# A minibinder against a Pseudomonadota nitrate reductase

An arginine stands out at this site on the target, a nitrate reductase from Pseudomonadota: it projects from a helix into a mixed patch of basic and acidic side chains. The starting 66-residue minibinder met that patch with an acidic loop between two helices. All structures and outcomes here were computed, and none was measured in an experiment.

Target sequence: MATMEQQIMTWLREEPLHLQALTQASTQNLNDAWLAAGFVRNLVWDRLHGYTQATPLNDIDVVYFNSQDCSVETDERYEQRLKAQSPELPWSVKNQARMHERHGHMPYASSAEAMSYWVEVETAIGARMNTDGQIELNAPLGLDALFAFSITPNPRHAIPAVFAERVRSKGWLSRWPKLSVKA

Starting binder: MTEEEIKKIEELFDEAMTSFIRAVLSMDDSDPDDKKITLEQIERLMILYLLDFKNKVIEFLKEKKQ

Modelled complex:
Amino acid sequence: MATMEQQIMTWLREEPLHLQALTQASTQNLNDAWLAAGFVRNLVWDRLHGYTQATPLNDIDVVYFNSQDCSVETDERYEQRLKAQSPELPWSVKNQARMHERHGHMPYASSAEAMSYWVEVETAIGARMNTDGQIELNAPLGLDALFAFSITPNPRHAIPAVFAERVRSKGWLSRWPKLSVKA
Amino acid sequence: MTEEEIKKIEELFDEAMTSFIRAVLSMDDSDPDDKKITLEQIERLMILYLLDFKNKVIEFLKEKKQ
């Protein structure tokens, strides 16, 4: 039987757009870089609902970690390089090494640590293409919730108003009606 | 009104303000999946935190009238 991890890797390879994005992002040689959030989460929810056509992505979120250069200009430069290769893909590039200040956290040590504070448990998931051509996953809060038809507030983020507003504004329950919000 | 009561109300306001700002920053273009926070989202968050502040002040004042 396929593990949850193996299942996600299979689904990512079966989607031409996802495989293209993983391959193109890997050419940037960004440190500790992952295509994260809705990139993986939405695909899993699509497949669990039996949808044959992937839900369009509003963003392809590339997160990476470089504490030696936290400038926004560097993020924009990587973003432009990806857009030059694939102008049809909605790239977003964000260095996680500068994100702790907005949340009042101590500096993070990795992309995984930054992701562990994200709003929903199911959003804290990333994927990348490694140098061997294999897909790797980054799931600092595990994979169980993602396969449980749930939208779960992350206790490490702990801002209920933000969680509720994201669930409302993103339209997740309308798009994926089998999901339920956990308390 | 005592100095301690005034200080408590100031603390409730400071807590509401800090919580509102943190919520706005968490919604803004710094998190994944998020685009820039909209004016509508700011208004909804502000109403929530102002109502919470109002209710906590009212609750505190009712307790002091016992």
């Amino acid at each position: 039987m396929a593990t949850m991890e193996q299942q996600i890797m299979t689904w990512l390879r079966e989607e031409p757009l996802h495989l293209q994005a993983l391959t193109q992002a890997s050419t940037q040689n960004l440190n500790d870089a992952w295509l994260a959030a809705g990139f993986v989460r939405n695909l899993v929810w699509d497949r669990l609902h039996g949808y044959t056509q992937a839900t369009p992505l509003n963003d392809i979120d590339v997160v990476y970690f470089n504490s030696q250069d936290c400038s926004v200009e560097t993020d924009e430069r990587y973003e432009q390089r990806l857009k030059a290769q694939s102008p049809e893909l909605p790239w977003s590039v964000k260095n996680q090494a500068r994100m702790h200040e907005r949340h009042g956290h101590m500096p993070y040590a990795s992309s995984a640590e930054a992701m562990s504070y994200w709003v929903e448990v199911e959003t804290a998931i990333g994927a990348r293409m490694n140098t061997d051509g294999q897909i790797e996953l980054n799931a600092p809060l595990g994979l169980d919730a993602l396969f449980a038809f749930s939208i779960t507030p992350n206790p490490r983020h702990a801002i209920p108003a933000v969680f509720a507003e994201r669930v409302r504004s993103k339209g997740w329950l309308s798009r994926w009606p089998k999901l339920s919000v956990k308390a | 009104m005592t100095e301690e009561e005034i200080k408590k109300i100031e603390e409730l306001f400071d807590e509401a303000m800090t919580s509102f700002i943190r919520a706005v920053l968490s919604m803004d273009d710094s998190d994944p999946d998020d685009k820039k926070i909209t004016l509508e989202q700011i208004e909804r968050l502000m109403i929530l935190y102002l109502l919470d502040f109002k209710n906590k002040v009212i609750e505190f004042l009712k307790e002091k009238k016992q």

That arginine, the target's Arg166, formed salt bridges with binder Asp33 and Asp34. The binder's first helix lay near target Arg102 and His103, and its second against Ala161 and Glu165. Each round mutated the template, meaning the best binder so far.

## Round 1: L25R/Y49N

L25R/Y49N came out behind in the prediction, with no reliable pose. Binder Leu25 had grazed target Arg102, and Tyr49 had rested on target Ala161. Charge repulsion or lost aromatic surface could have been responsible.

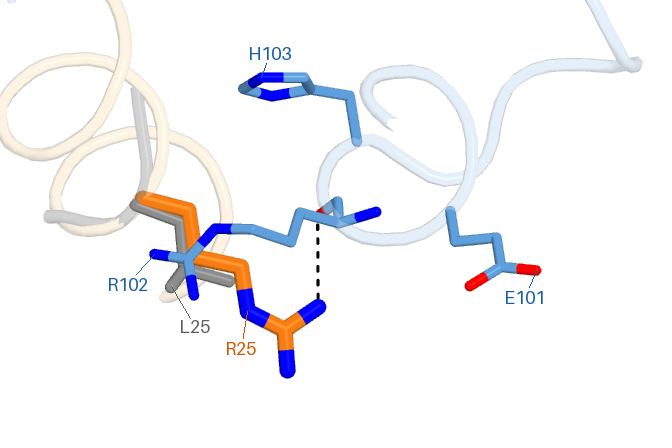
L25R beside target Glu101, Arg102 and His103, with the old side chain gray, the new one orange and target residues blue. Throughout, dashed lines are the polar contacts of just the one model drawn; the description keeps to bonds found in a majority of the models.

## Round 2: R22L/Q41D

With R22L/Q41D, the design fell far behind and could not be placed confidently. Binder Arg22 had hydrogen-bonded to the target's His103 backbone, and Gln41 to its Glu165. Leucine's side chain cannot donate such a bond, and aspartate would probably repel the glutamate.

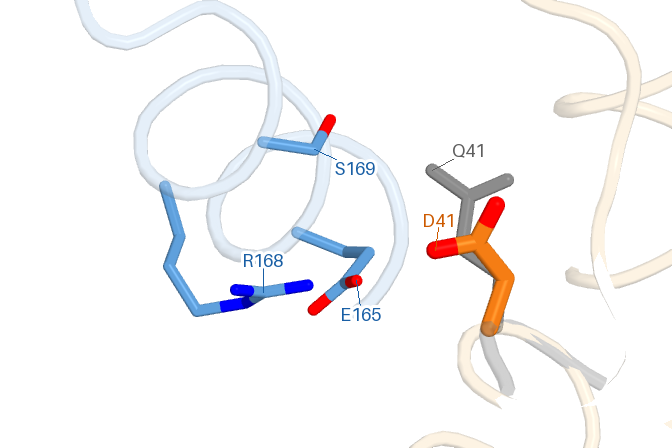
Q41D near target Glu165, Arg168 and Ser169.

## Round 3: S30G

S30G alone finished behind the template. Loop residue Ser30 had leaned on target Arg102, whereas glycine made a backbone hydrogen bond to target Trp118. Binder Asp31 gained a salt bridge to target Arg166, but Asp31 and Asp33 neared target Glu120 and Asp59, respectively, and that repulsion may have outweighed the gains.

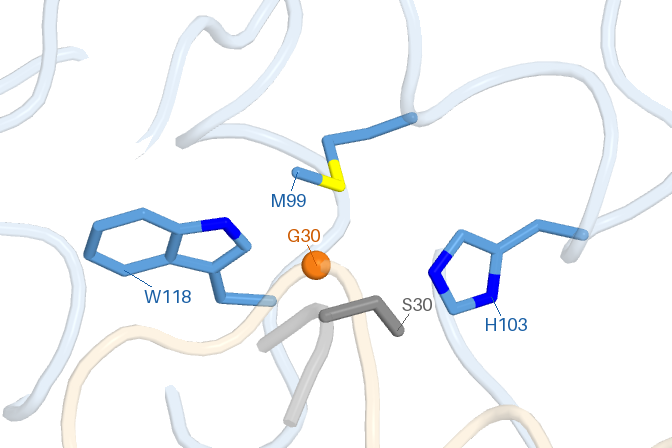
S30G with target Met99, His103 and Trp118, the old binder overlaid on the new pose.

## Round 4: R44K

The prediction put R44K behind and left its pose uncertain. In the second helix, Arg44 had formed a salt bridge with target Glu165 and lain against target Arg168. Lysine keeps the charge, so arginine's reach or flat guanidinium group probably mattered.

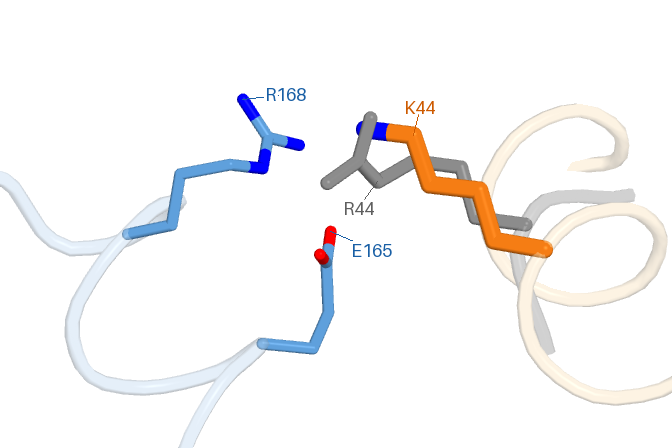
R44K beside target Glu165 and Arg168.

## Round 5: R22M/L45V

R22M/L45V came out far behind, without a dependable pose. Methionine could not reproduce binder Arg22's hydrogen bond to target His103, and valine might not reach target Ala161 as Leu45 had. Their effects could not be separated.

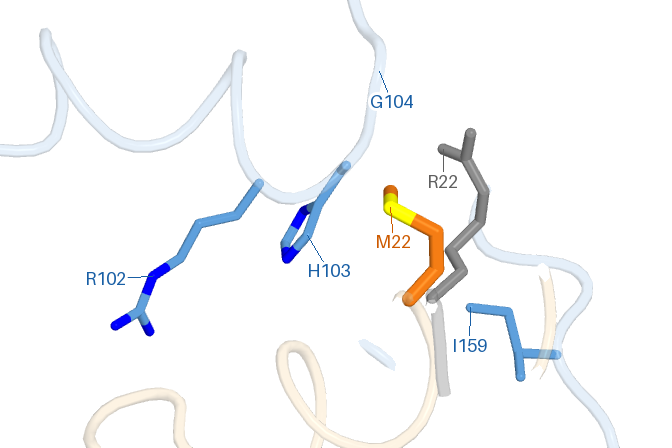
R22M among target Arg102, His103, Gly104 and Ile159.

## Round 6: P32E/E40Y

P32E/E40Y trailed in the prediction, and no trustworthy complex emerged. Binder Pro32 had nestled against target Ala37 and Trp118, while Glu40 only skimmed target Arg168. Replacing a rigid, nonpolar ring with a flexible acid may have unsettled the loop.

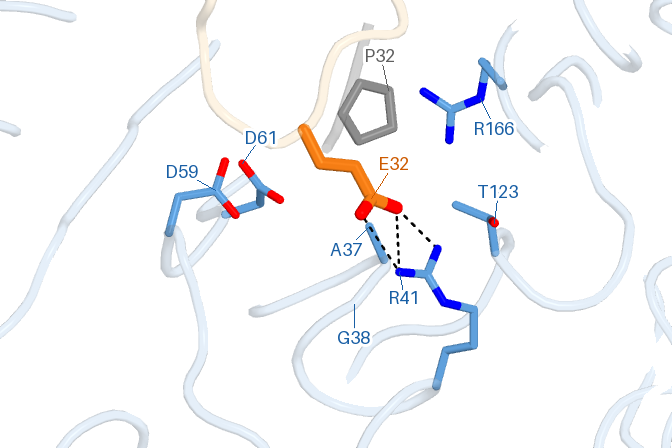
P32E near target Ala37, Arg41, Asp59, Asp61 and Arg166.

## Round 7: R22K/D34R

R22K/D34R came out about level, so the template stayed. Binder Lys22 kept the contact with target Ile159 but lost the bond to His103. Binder Arg34 gave up salt bridges to target Arg166 and Lys170 and merely brushed Asp59. These losses did not explain the tie.

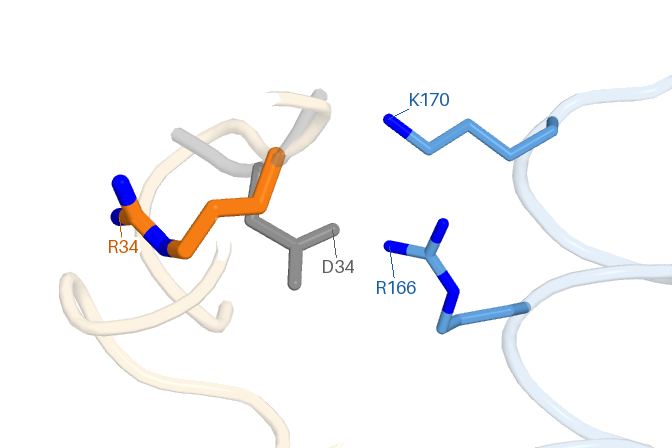
D34R beside target Arg166 and Lys170.

## Round 8: L25V/D33K

L25V/D33K also drew roughly even and was not kept. The pose shifted: binder Lys33 lost aspartate's salt bridges to target Arg41 and Arg166, while Val25 settled against target Arg102. Binder Asp29 gained a salt bridge to that same arginine, perhaps compensating.

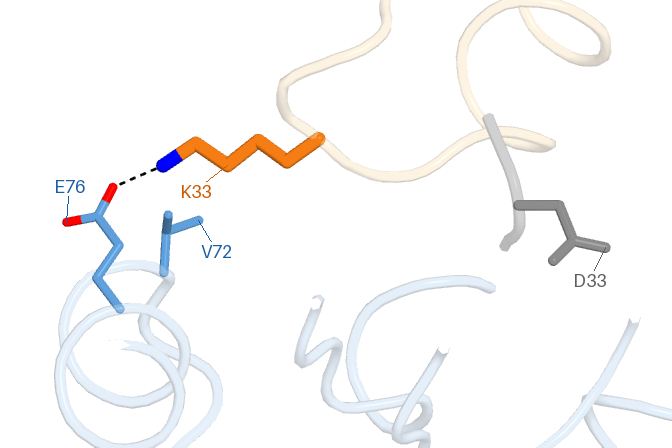
D33K with target Val72 and Glu76, the old binder overlaid on the new pose.

## Round 9: R22L/L25F

The pair R22L/L25F landed behind, with its placement unresolved. Position 22 again lost its hydrogen bond to target His103, and a bulky ring was introduced near target Arg102. Since lysine had been tolerated without that bond, losing the positive charge may have mattered more.

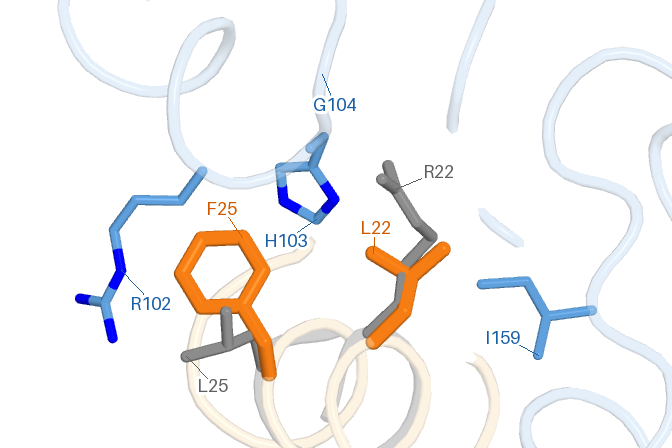
R22L/L25F near target Arg102, His103, Gly104 and Ile159.

## Round 10: D31H/D33E

D31H/D33E came out far ahead in the prediction and became the template. Binder Asp31 had hydrogen-bonded to target His103; histidine instead lay against target Trp118 and Val119. Binder Glu33 kept the salt bridges to target Arg41 and Arg166 and no longer crowded target Asp61. A ring on nonpolar surface and a longer-reaching acid were both plausible benefits, but neither was tested alone.

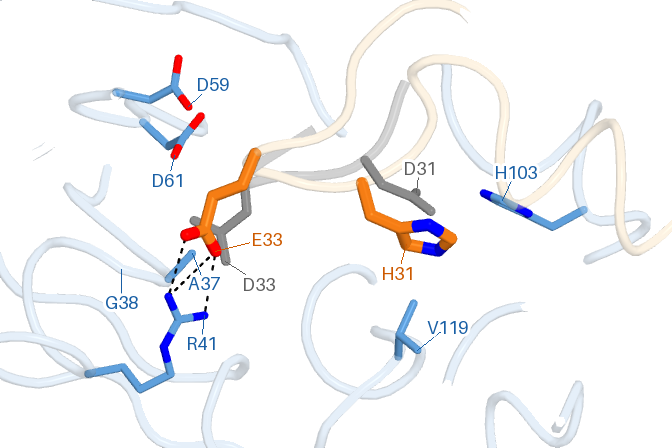
D31H/D33E among target Arg41, Asp59, Asp61, His103 and Val119.

## Round 11: S30G/L48W

S30G/L48W moved ahead and was carried forward. Binder Gly30 traded serine's hydrogen bond with target Arg102 for a backbone bond to His103. In the second helix, Trp48 covered target Pro160 as well as Ala161, which leucine had already reached. Glycine alone had fallen behind earlier, so the gain may have come from tryptophan's broad face or from glycine suiting the altered loop.

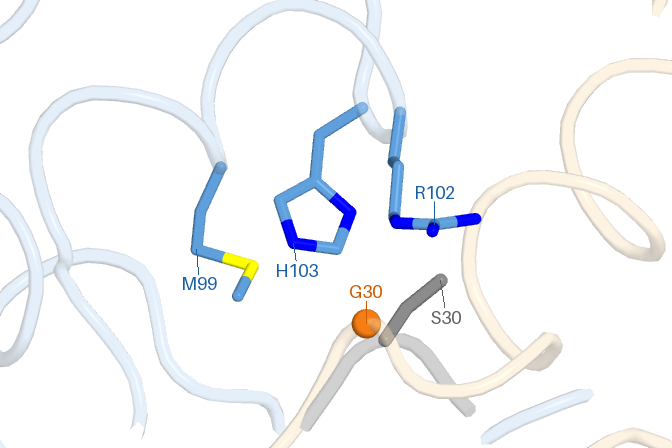
S30G beside target Met99, Arg102 and His103.

## Round 12: A23E/E40K

A23E/E40K dropped far behind and gave no credible pose. Binder Ala23 had lightly touched target Ile159 and Val162, a nonpolar setting likely to disfavor an acid. Binder Lys40 may also have repelled target Arg168.

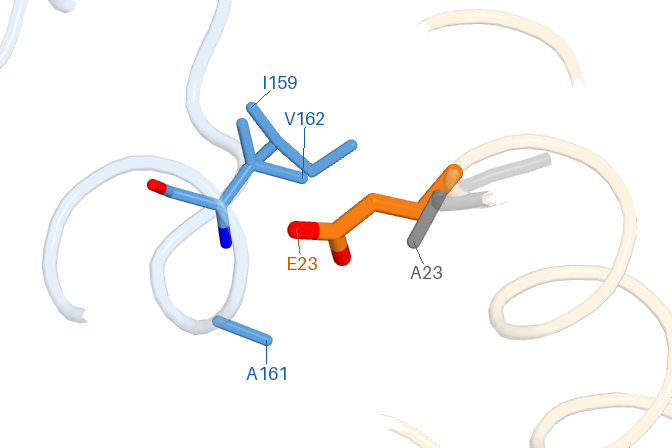
A23E near target Ile159, Ala161 and Val162, the variant overlaid on the earlier design's pose.

## Round 13: S26I

On its own, S26I came out ahead, giving a new template. Binder Ser26 had hydrogen-bonded to target His103 and, backbone to backbone, to Arg102. Isoleucine instead pressed against His103, while neighboring Leu25 took up a backbone bond to Arg102. Nonpolar contact apparently served this first-helix position better than a hydroxyl.

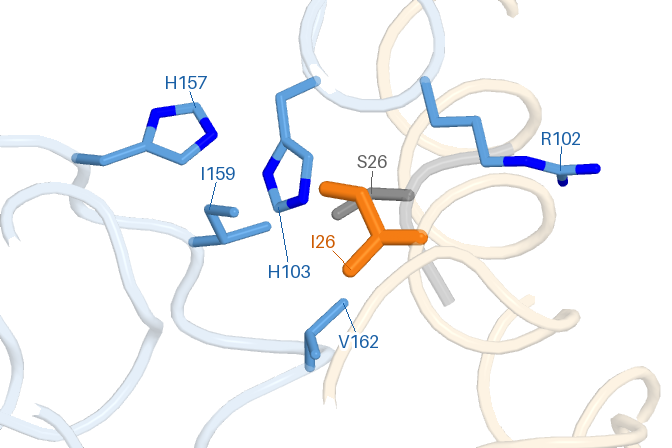
S26I among target Arg102, His103, His157, Ile159 and Val162.

## Round 14: E33Y/L45F

The prediction placed E33Y/L45F far behind. Binder Tyr33 lost the salt bridges to target Arg41 and Arg166 and the backbone bonds to Asp61 and Lys170. Binder Phe45 spread from target Ala161 onto Val162 and Glu165, which seemingly could not make up for the loosened loop.

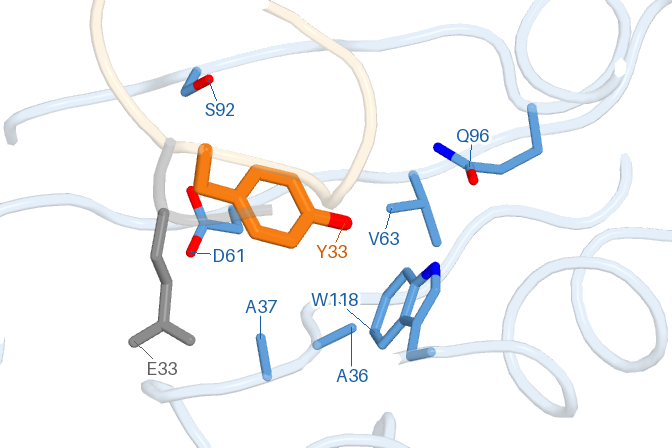
E33Y near target Ala37, Asp61, Ser92 and Trp118.

## Round 15: A23M/P32N

A23M/P32N finished far behind, its pose in doubt. Binder Pro32 had fitted against target Ala37, Asp61 and Trp118, and asparagine lacks its shape and rigidity. Methionine may also have been too large where binder Ala23 just reached target Val162.

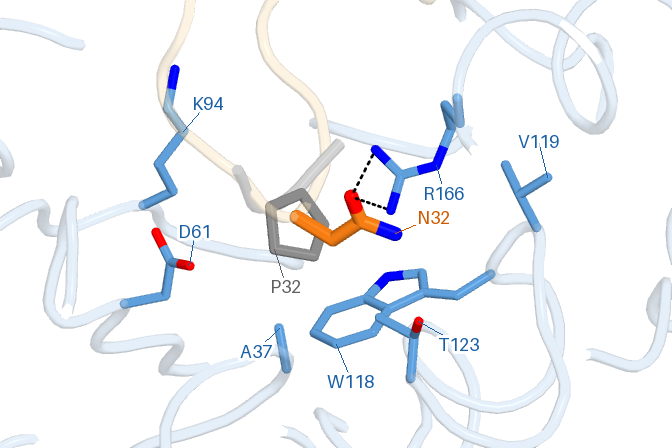
P32N among target Ala37, Asp61, Trp118 and Arg166.

## Round 16: P32Y/E33Y

P32Y/E33Y left the design far behind in the prediction. Binder Tyr32 retained contact with target Trp118 but not Ala37, and Tyr33 lay against target Arg166 without a salt bridge. Binder Gly30 and His31 also lost hydrogen bonds, suggesting that the bulky rings disturbed the whole loop.

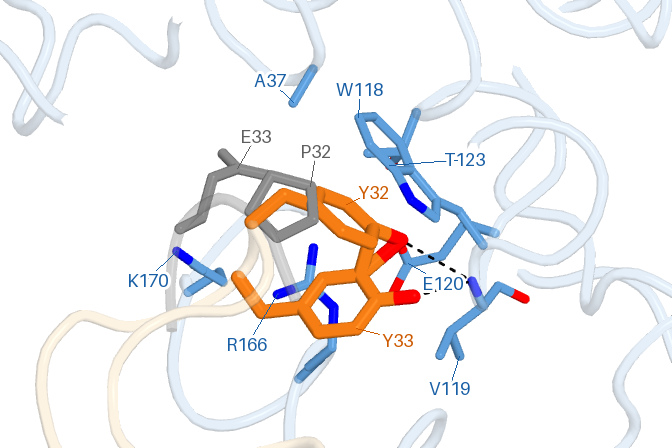
P32Y/E33Y near target Ala37, Trp118, Arg166 and Lys170.

## Round 17: L25Q/E33N

L25Q/E33N came out far behind. Binder Gln25 lost leucine's close contact with target Arg102. Binder Asn33 hydrogen-bonded to target Asp61 but, being neutral, could not form salt bridges with Arg41 and Arg166. Neighboring loop residues lost hydrogen bonds too, so glutamate may have been holding this version of the loop in place.

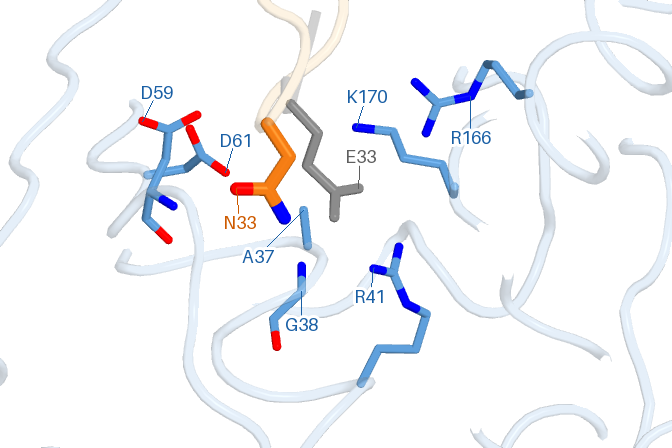
E33N among target Arg41, Asp59, Asp61, Arg166 and Lys170.

## The final design

The best design came from round 13 and carried S26I/S30G/D31H/D33E/L48W. It came out far ahead of the start in the prediction, with a confidently modelled interface.

Final binder: MTEEEIKKIEELFDEAMTSFIRAVLIMDDGHPEDKKITLEQIERLMIWYLLDFKNKVIEFLKEKKQ

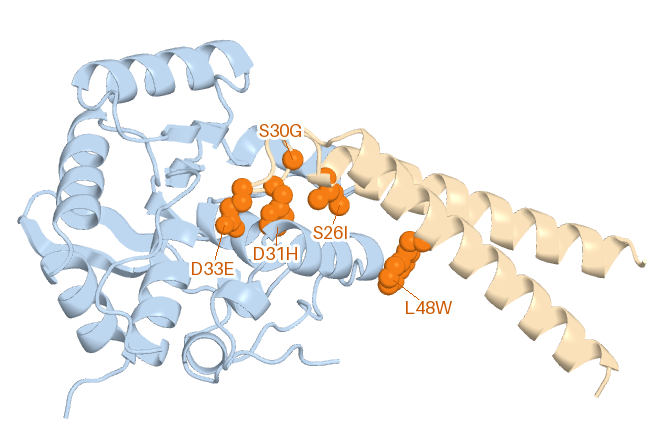
The final complex, with the target pale blue, the binder pale orange and side chains that differ from the start as orange spheres.

## What this target wants

The predictions favor a binder loop with histidine at 31 against target Trp118 and Val119, proline at 32 against Ala37, and glutamate at 33 reaching Arg41 and Arg166. The acid's importance appeared to depend on context: lysine was tolerated in the starting loop with a shifted pose, whereas every variant replacing Glu33 fell far behind. Glycine at binder position 30 came out ahead only in the revised loop, alongside Trp48.

On the binder's helices, the predictions favor isoleucine at 26 against target His103, a large aromatic at 48 over Pro160 and Ala161, a basic residue at 22, and arginine over lysine at 44, near Glu165 and Arg168.

They argue against replacing binder Pro32, enlarging Ala23, making position 22 nonpolar or putting an acid opposite target Glu165. These warnings came from paired mutations, so each remains an inference.